Mutating a minibinder against a phosphoadenosine phosphosulphate reductase domain

The target was a phosphoadenosine phosphosulphate reductase domain-containing protein, and the binder an 88-residue helical design.

Target sequence: MKVLVTFSGGKDSLAALLWTREHITKNFTTVFCDTGWEHPLTYEYINRIADKLHLDLVTLKSKKYDGMVDLTRQRKRWPSTRARFCTIELKTKPTIDYVLDEVQDNMLMIQGIRGSESPARAKMQAQCTYFKYYFEPYGYDKNGKPKKHTYRSKDVRAFRAKFSDDLLRPVFDWSAQQVIDSILAAGLEPNPLYRMGYKRVGCWPCVMASQRDILNISKQSPERIAEIANLEGELHSSFFGPNRIPPHAISSGEKYPTIHDVVRYVQWQNATGSLFDDDTATSCMSYYGLCE

Starting binder: SRAREKMKKFNVSKANDSDFEEMYKVAEQYEKDILEKYKDKGIKKNPVLLLPLILIKFIRKNVPMYLKTHDPKIKEDIKQIHDILKRY

Backbone model:
Amino acid sequence: MKVLVTFSGGKDSLAALLWTREHITKNFTTVFCDTGWEHPLTYEYINRIADKLHLDLVTLKSKKYDGMVDLTRQRKRWPSTRARFCTIELKTKPTIDYVLDEVQDNMLMIQGIRGSESPARAKMQAQCTYFKYYFEPYGYDKNGKPKKHTYRSKDVRAFRAKFSDDLLRPVFDWSAQQVIDSILAAGLEPNPLYRMGYKRVGCWPCVMASQRDILNISKQSPERIAEIANLEGELHSSFFGPNRIPPHAISSGEKYPTIHDVVRYVQWQNATGSLFDDDTATSCMSYYGLCE
Amino acid sequence: SRAREKMKKFNVSKANDSDFEEMYKVAEQYEKDILEKYKDKGIKKNPVLLLPLILIKFIRKNVPMYLKTHDPKIKEDIKQIHDILKRY
Repeated sequence: MKVLVTFSGGKDSLAALLWTREHITKNFTTVFCDTGWEHPLTYEYINRIADKLHLDLVTLKSKKYDGMVDLTRQRKRWPSTRARFCTIELKTKPTIDYVLDEVQDNMLMIQGIRGSESPARAKMQAQCTYFKYYFEPYGYDKNGKPKKHTYRSKDVRAFRAKFSDDLLRPVFDWSAQQVIDSILAAGLEPNPLYRMGYKRVGCWPCVMASQRDILNISKQSPERIAEIANLEGELHSSFFGPNRIPPHAISSGEKYPTIHDVVRYVQWQNATGSLFDDDTATSCMSYYGLCE
Repeated sequence: SRAREKMKKFNVSKANDSDFEEMYKVAEQYEKDILEKYKDKGIKKNPVLLLPLILIKFIRKNVPMYLKTHDPKIKEDIKQIHDILKRY
């Protein structure tokens, strides 16, 4: 049996990894999906944790796209809150490919998903199977037709005919404080991005990023803002949607803001003491638990 | 429980076919004991209870496959899972 732990450099996946070391085995494969859109400190942190804990670290990349920038260019648009194809193409598919092509054994998958992180994650299970939604509907279309996952479904069925695919989320009922406490008890520190004011350590930034996160990036790494602006111009596609900022804050007077419009707005809100933390649940939902 | 203690006492490395047949029966009873003891206590969200259930289900699936094939890989996998399970 192969034990796999998905690891993003976030606190929840690290806590699940530490739980696995204590309660299951030290002999597991650690899976990291490299989207090309992570913070440099997250890449450094992942390697530091892997070295310190002597992890068998496997870094996965899309076979089709050379990271987030290449994906956005080939799709000729940014991912959106309604079309998060970045998670599918850069995380979900590479992980499924690894399981189907390289594992070739009974599998126990470990994920650092917490139910309290969002309403959508609260509806998930602490235990199921990795390929559950190939065999059970995850929803229904407007005509009542069941929706199931289809990516490499023939190979998934062949895998399930031979091998088990159990999935466990050992920190599902934990608070964020319990997660942090477990990391500190292990003699480790969380990802440094949390102390730098980021709520999340996944995509930098995500299309779900808070106004506070955008403010932080504008101060700490204005080159990332410029990179987004250049791609917005190249693709005629905005990173953020039309209701992200008030219409009067959009310099063109058009429906869609530029990233520069959003930065100016959040900087102005901060300078006037009017910037509020976005209390909306901002986790990137994946049924495969690859976003943090 | 009696099933839990019986499970811990198995020596998979030295087990014959009769020992594996008994291990299967003990695994069935152990699963029933866990599900009954904790049926009203949120077992679906508790990883301390969910892990033993996963390991027991693995034993229940793979013991019959070993008895049919005598594949040494299956015996090795049962031994790995049993070593983890007997901690619980």

The site on the target comprised helix residues W19, E22, H23 and I24, strand residues L108, Q127, D166 and L168, and loop residues including M1, D105, N106, A126, S164, P170, F172 and D173. The binder faced it mainly with helices 3 and 4.

All structures and binding changes here came from a model's predictions for each variant, not from measurements. Each variant was built on and compared with the baseline, the best design up to that point.

1. L50->F and I54->V came together in helix 3. Both original residues rested on target Q127 and L168, with L50 also reaching target A126, and I54 target L108 and D166. Predicted affinity fell sharply. F50 kept its partners, but V54 lost target L108 and L168, and binder P47 left target W19. The shorter valine probably underfilled the hydrophobic patch, though the bulkier phenylalanine may share the blame.

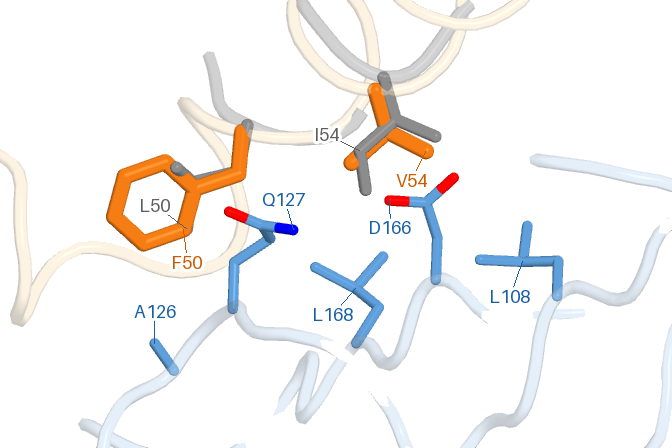
Binder L50->F and I54->V near target L108, A126, Q127, D166 and L168, with old side chains gray, new ones orange and target residues blue. The close-ups each come from a single predicted structure, whose polar contacts are dashed; the description keeps to bonds found in a majority of the models.

2. L50->V shortened the leucine lying against target A126, Q127 and L168, while Q80->E replaced a helix 4 glutamine that grazed target M1. The pair was predicted to be very damaging. V50 lost target A126, and binder K45 lost target D173. E80 gained a hydrogen bond to the target M1 backbone, but binder D77 lost its own. Thinner packing and an extra acid near D77 were both plausible causes.

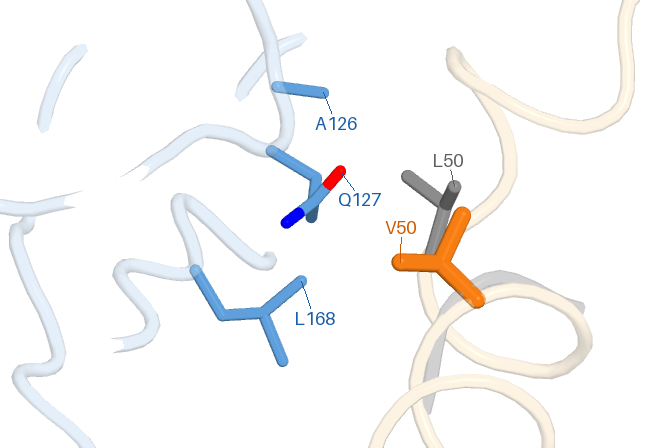
Binder L50->V with target A126, Q127 and L168.

3. Y24->F altered a helix 2 residue with no stable target contact, and Y88->L replaced the terminal tyrosine, which hydrogen-bonded to the target H23 backbone. Both together were predicted to be tolerated, and the baseline stayed. F24 remained off the interface, L88 only brushed target H23, and binder K45 lost target D173. The terminal hydrogen bond seemed dispensable.

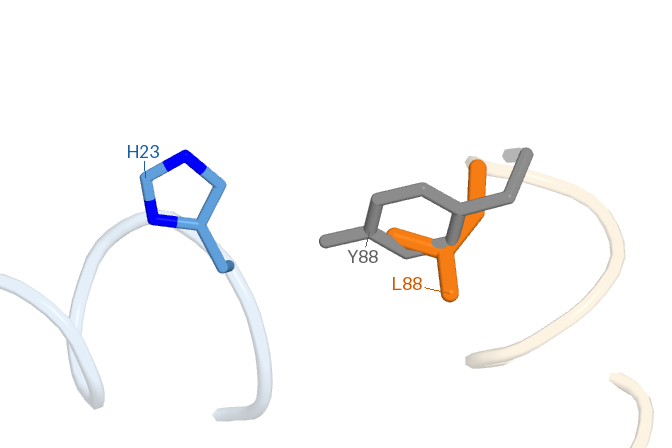
Binder Y88->L beside target H23.

4. L50->R put a charged side chain in place of the leucine on target A126, Q127 and L168. This brought a steep fall in predicted affinity. Arginine held on to target L168 alone. Its charged tip is costly to shield from water, and it formed no salt bridge that might have compensated.

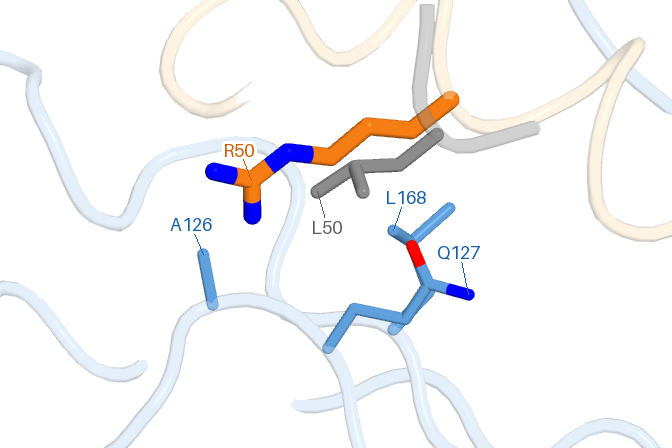
Binder L50->R with target A126, Q127 and L168.

5. L51->V was paired with K61->N, both in helix 3. L51 sat against target W19, I24 and L168, whereas K61 skimmed target F163 and S164. Predicted affinity fell. V51 no longer reached target L168, N61 had no lasting contact, and binder K45, L50 and I54 each lost a partner. A smaller central side chain may have loosened the packing, but the mutations were not separated.

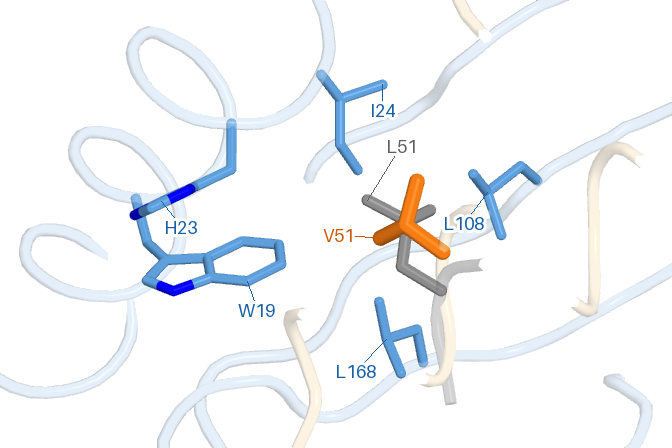
Binder L51->V among target W19, H23, I24, L108 and L168.

6. L50->I swapped the leucine on target A126, Q127 and L168 for its isomer. Predicted affinity held steady, so leucine stayed. Isoleucine lost target A126 just as valine had, so that loss alone could hardly explain variant 2. A nonpolar side chain of leucine's size appeared to be what counted.

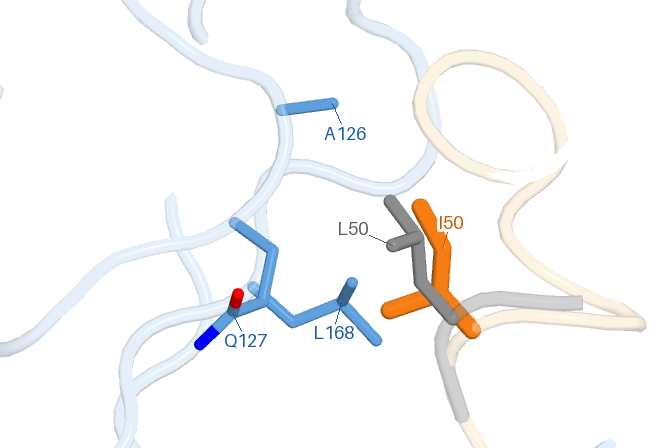
Binder L50->I with target A126, Q127 and L168.

7. K61->S trimmed the lysine that lightly touched target F163 and S164. The mutation was predicted to be damaging. Serine made no stable contact, but so small a loss did not really explain the result. Losing positive charge near target D166, or serine's weaker helix preference, may have mattered.

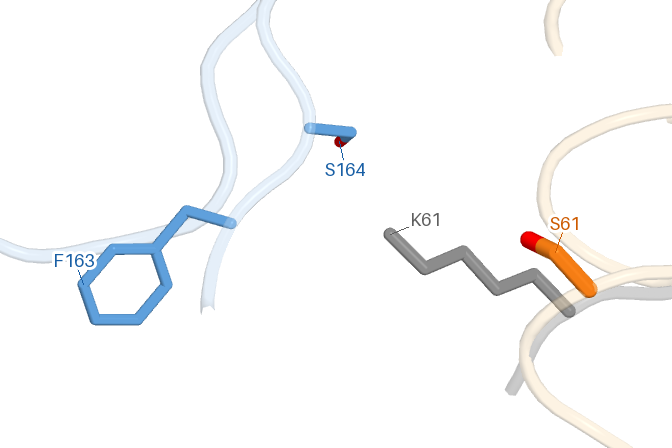
Binder K61->S near target F163 and S164.

8. I54->Y placed an aromatic ring where isoleucine met target L108, Q127, D166 and L168. Predicted affinity dropped heavily. Tyrosine kept only target L108 and D166. Binder D77 gained a hydrogen bond to target N106, but binder P47, L50 and F58 lost target W19, L168 and M1, respectively. Losses all along helix 3 suggested that the ring was too large to let it settle.

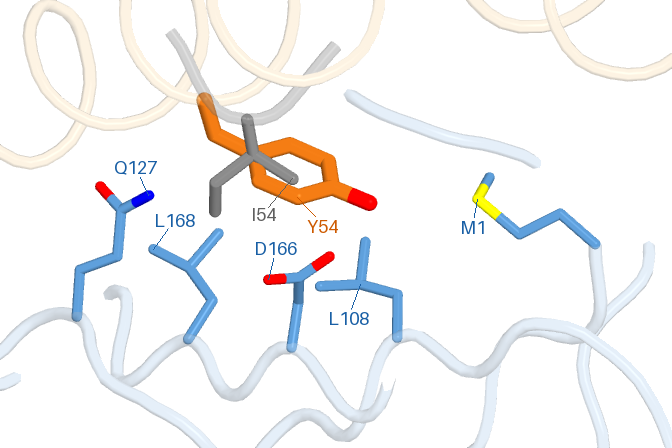
Binder I54->Y among target M1, L108, Q127, D166 and L168.

9. K73->H replaced the helix 4 lysine that formed a salt bridge with target D105. The result was a fall in predicted affinity. Histidine, shorter and mostly uncharged at neutral pH, found no steady partner, which pointed to the ion pair as a useful contact.

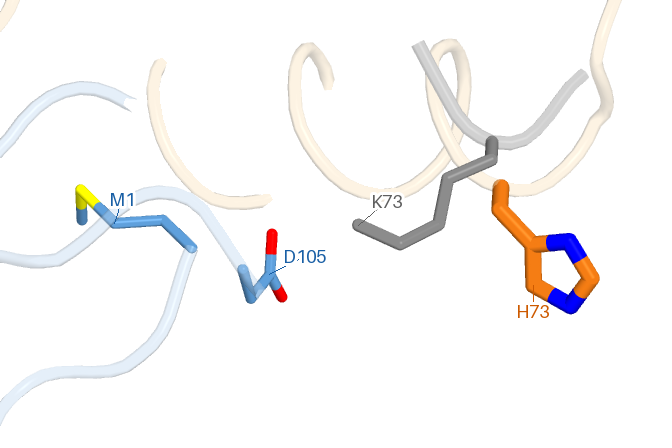
Binder K73->H near target M1 and D105.

10. I81->V removed one methyl group from a helix 4 residue in contact with target M1. It was predicted to be advantageous and became the new baseline. Valine still lay against target M1, so the contacts offered no clear explanation. Perhaps the smaller side chain eased a tight fit.

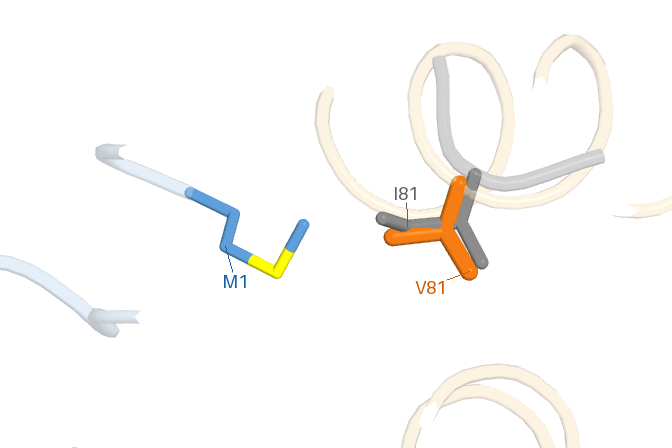
Binder I81->V against target M1.

11. L55->Q changed a helix 3 leucine that only grazed target M1, and I84->V shortened the helix 4 residue resting on target I24. Predicted affinity fell greatly. The model could not place this variant reliably, so its contacts were unknown. Glutamine may have disturbed the binder's own hydrophobic packing, or valine may have covered target I24 poorly.

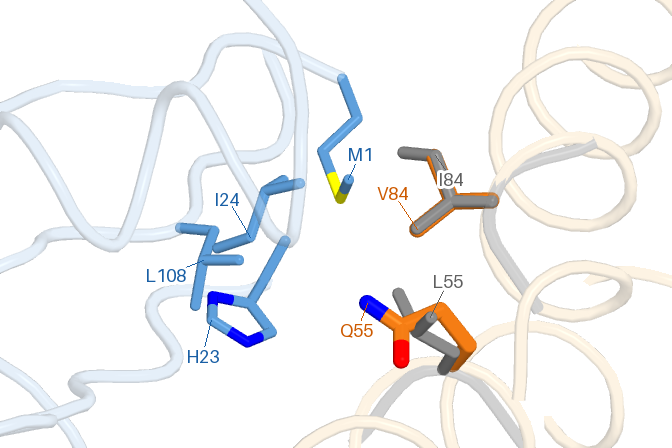
Binder L55->Q and I84->V, laid onto the baseline's pose, with target M1, H23, I24 and L108.

12. L51->K replaced the leucine on target W19, I24 and L168, and K61->Y the lysine at the fringe of target F163 and S164. The combination was predicted to be severely damaging. No trustworthy binding arrangement emerged. A charge amid three hydrophobic target residues was the likelier culprit, although the tyrosine was never tested alone.

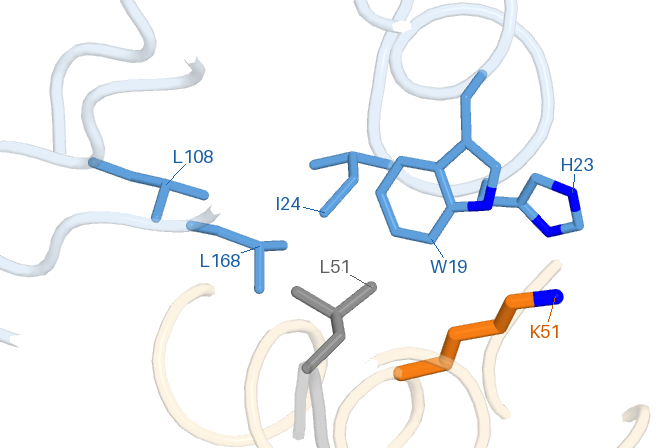
Binder L51->K with target W19, H23, I24, L108 and L168.

13. I84->E put an acid in place of the isoleucine on target I24. Predicted affinity plunged. The binder's placement was again uncertain, this time after a single mutation. A carboxylate likely suited this nonpolar contact badly, since it would give up water without an obvious charged partner.

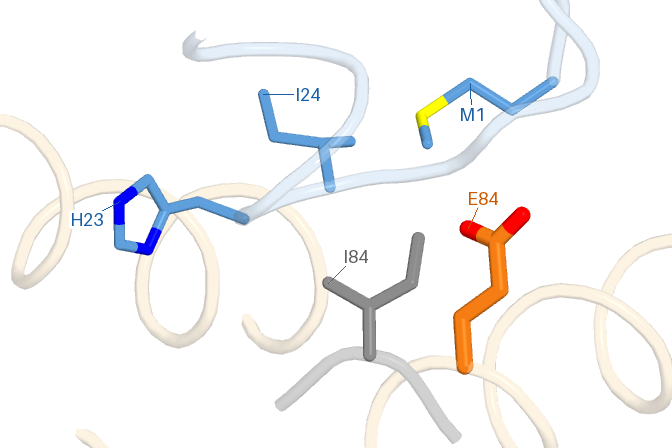
Binder I84->E near target M1, H23 and I24.

14. P47->A and I54->L were made together in helix 3. P47 touched target W19 and P170, and I54 touched target L108, Q127, D166 and L168. Predicted affinity rose, and both mutations joined V81 in the baseline. A47 kept proline's partners, while L54 retained only the hydrophobic pair, target L108 and L168. Binder L51 gained target H23 and binder D77 a hydrogen bond to target N106, though a salt bridge from binder K57 to target D166 disappeared. Alanine and leucine both favor helices and may have seated this one better, but neither could be credited alone.

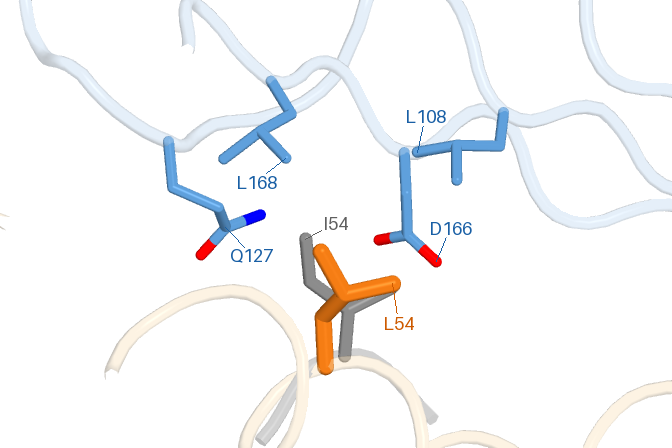
Binder I54->L among target L108, Q127, D166 and L168.

15. K61->R exchanged one positive side chain for another, at a position that now had no stable target contact. It was predicted to be tolerated and was not carried forward. Arginine made only glancing contact with target R160, F163 and S164. Unlike serine, it preserved length and charge, which may explain the different outcome.

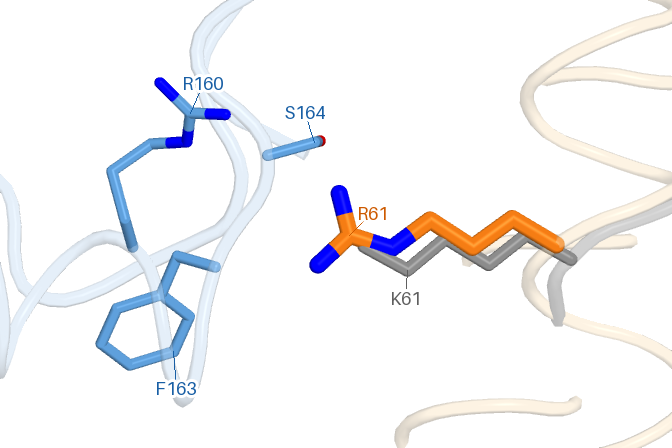
Binder K61->R near target R160, F163 and S164.

16. D77->S replaced a helix 4 aspartate that hydrogen-bonded to target N106 and the target M1 backbone while lying close to the like-charged target D105. Predicted affinity fell. Serine merely brushed all three, and binder K73 lost its salt bridge to target D105. Aspartate's hydrogen bonds apparently outweighed any repulsion, and it may also have helped position the lysine.

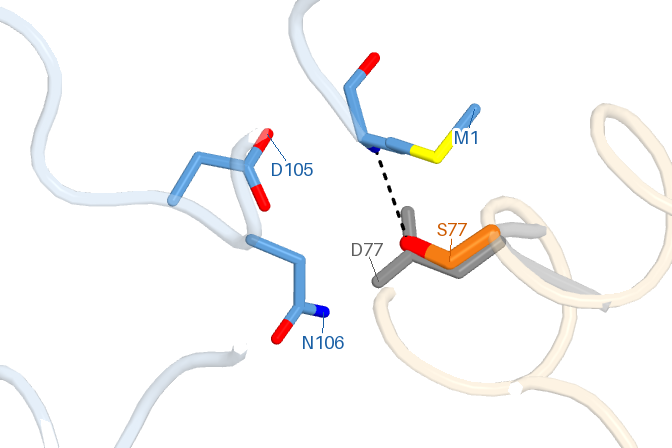
Binder D77->S with target M1, D105 and N106.

17. K61->R, at the lysine lacking a steady partner, was combined with Y88->H, at the tyrosine bonded to the target H23 backbone. Predicted affinity was essentially unchanged, and the baseline stayed. R61 formed a hydrogen bond with target S164 and a salt bridge with target D166. H88 kept the backbone bond and also leaned on target H23. These added contacts probably lay too exposed to solvent to contribute much.

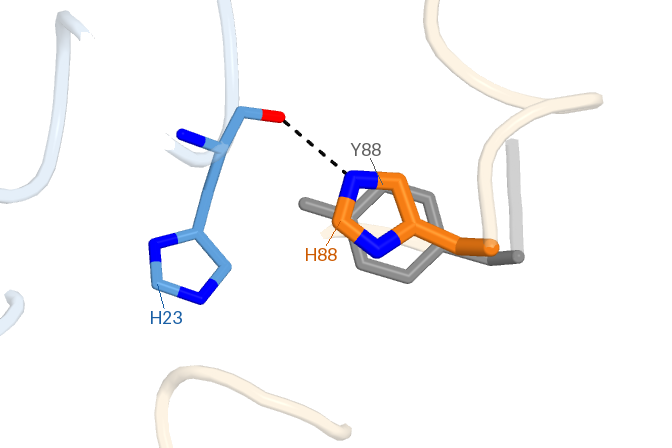
Binder Y88->H beside target H23.

The best design was variant 14, carrying P47->A, I54->L and I81->V. Its predicted affinity exceeded that of the starting binder, and its interface was modelled with confidence.

Final binder: SRAREKMKKFNVSKANDSDFEEMYKVAEQYEKDILEKYKDKGIKKNAVLLLPLLLIKFIRKNVPMYLKTHDPKIKEDIKQVHDILKRY

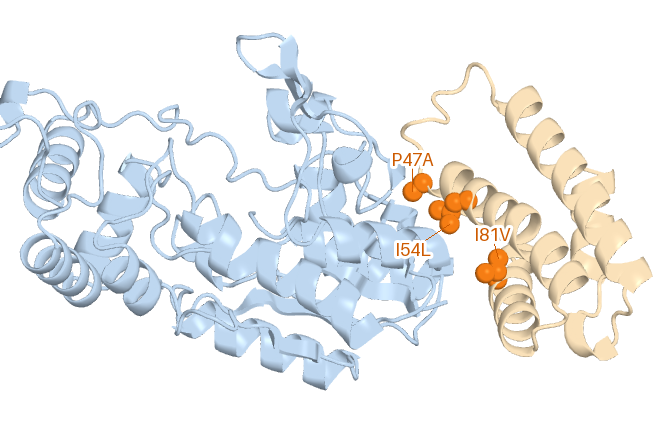
The whole final complex, with the target pale blue, the binder pale orange and side chains that differ from the start as orange spheres.

For this target, the predictions favored a closely fitted aliphatic face on binder helix 3: leucine or isoleucine at 50 against target Q127, leucine at 51 against target W19, I24 and L168, and leucine at 54 against target L108 and L168, together with alanine at 47. Binder F58 and K45 flanked this face but were never mutated. On helix 4, they favored valine at 81 on target M1, isoleucine at 84 on target I24, lysine at 73 for target D105, and aspartate at 77 for target N106 and the M1 backbone. Binder position 61 did best with lysine or arginine, while 88 was permissive.

The predictions argued against charge at binder positions 50 and 84, tyrosine at 54, and removing the polar contacts at 73 and 77. Lysine at 51 and valine at 50, 51, 54 or 84 also fared badly, though each was seen only alongside another mutation.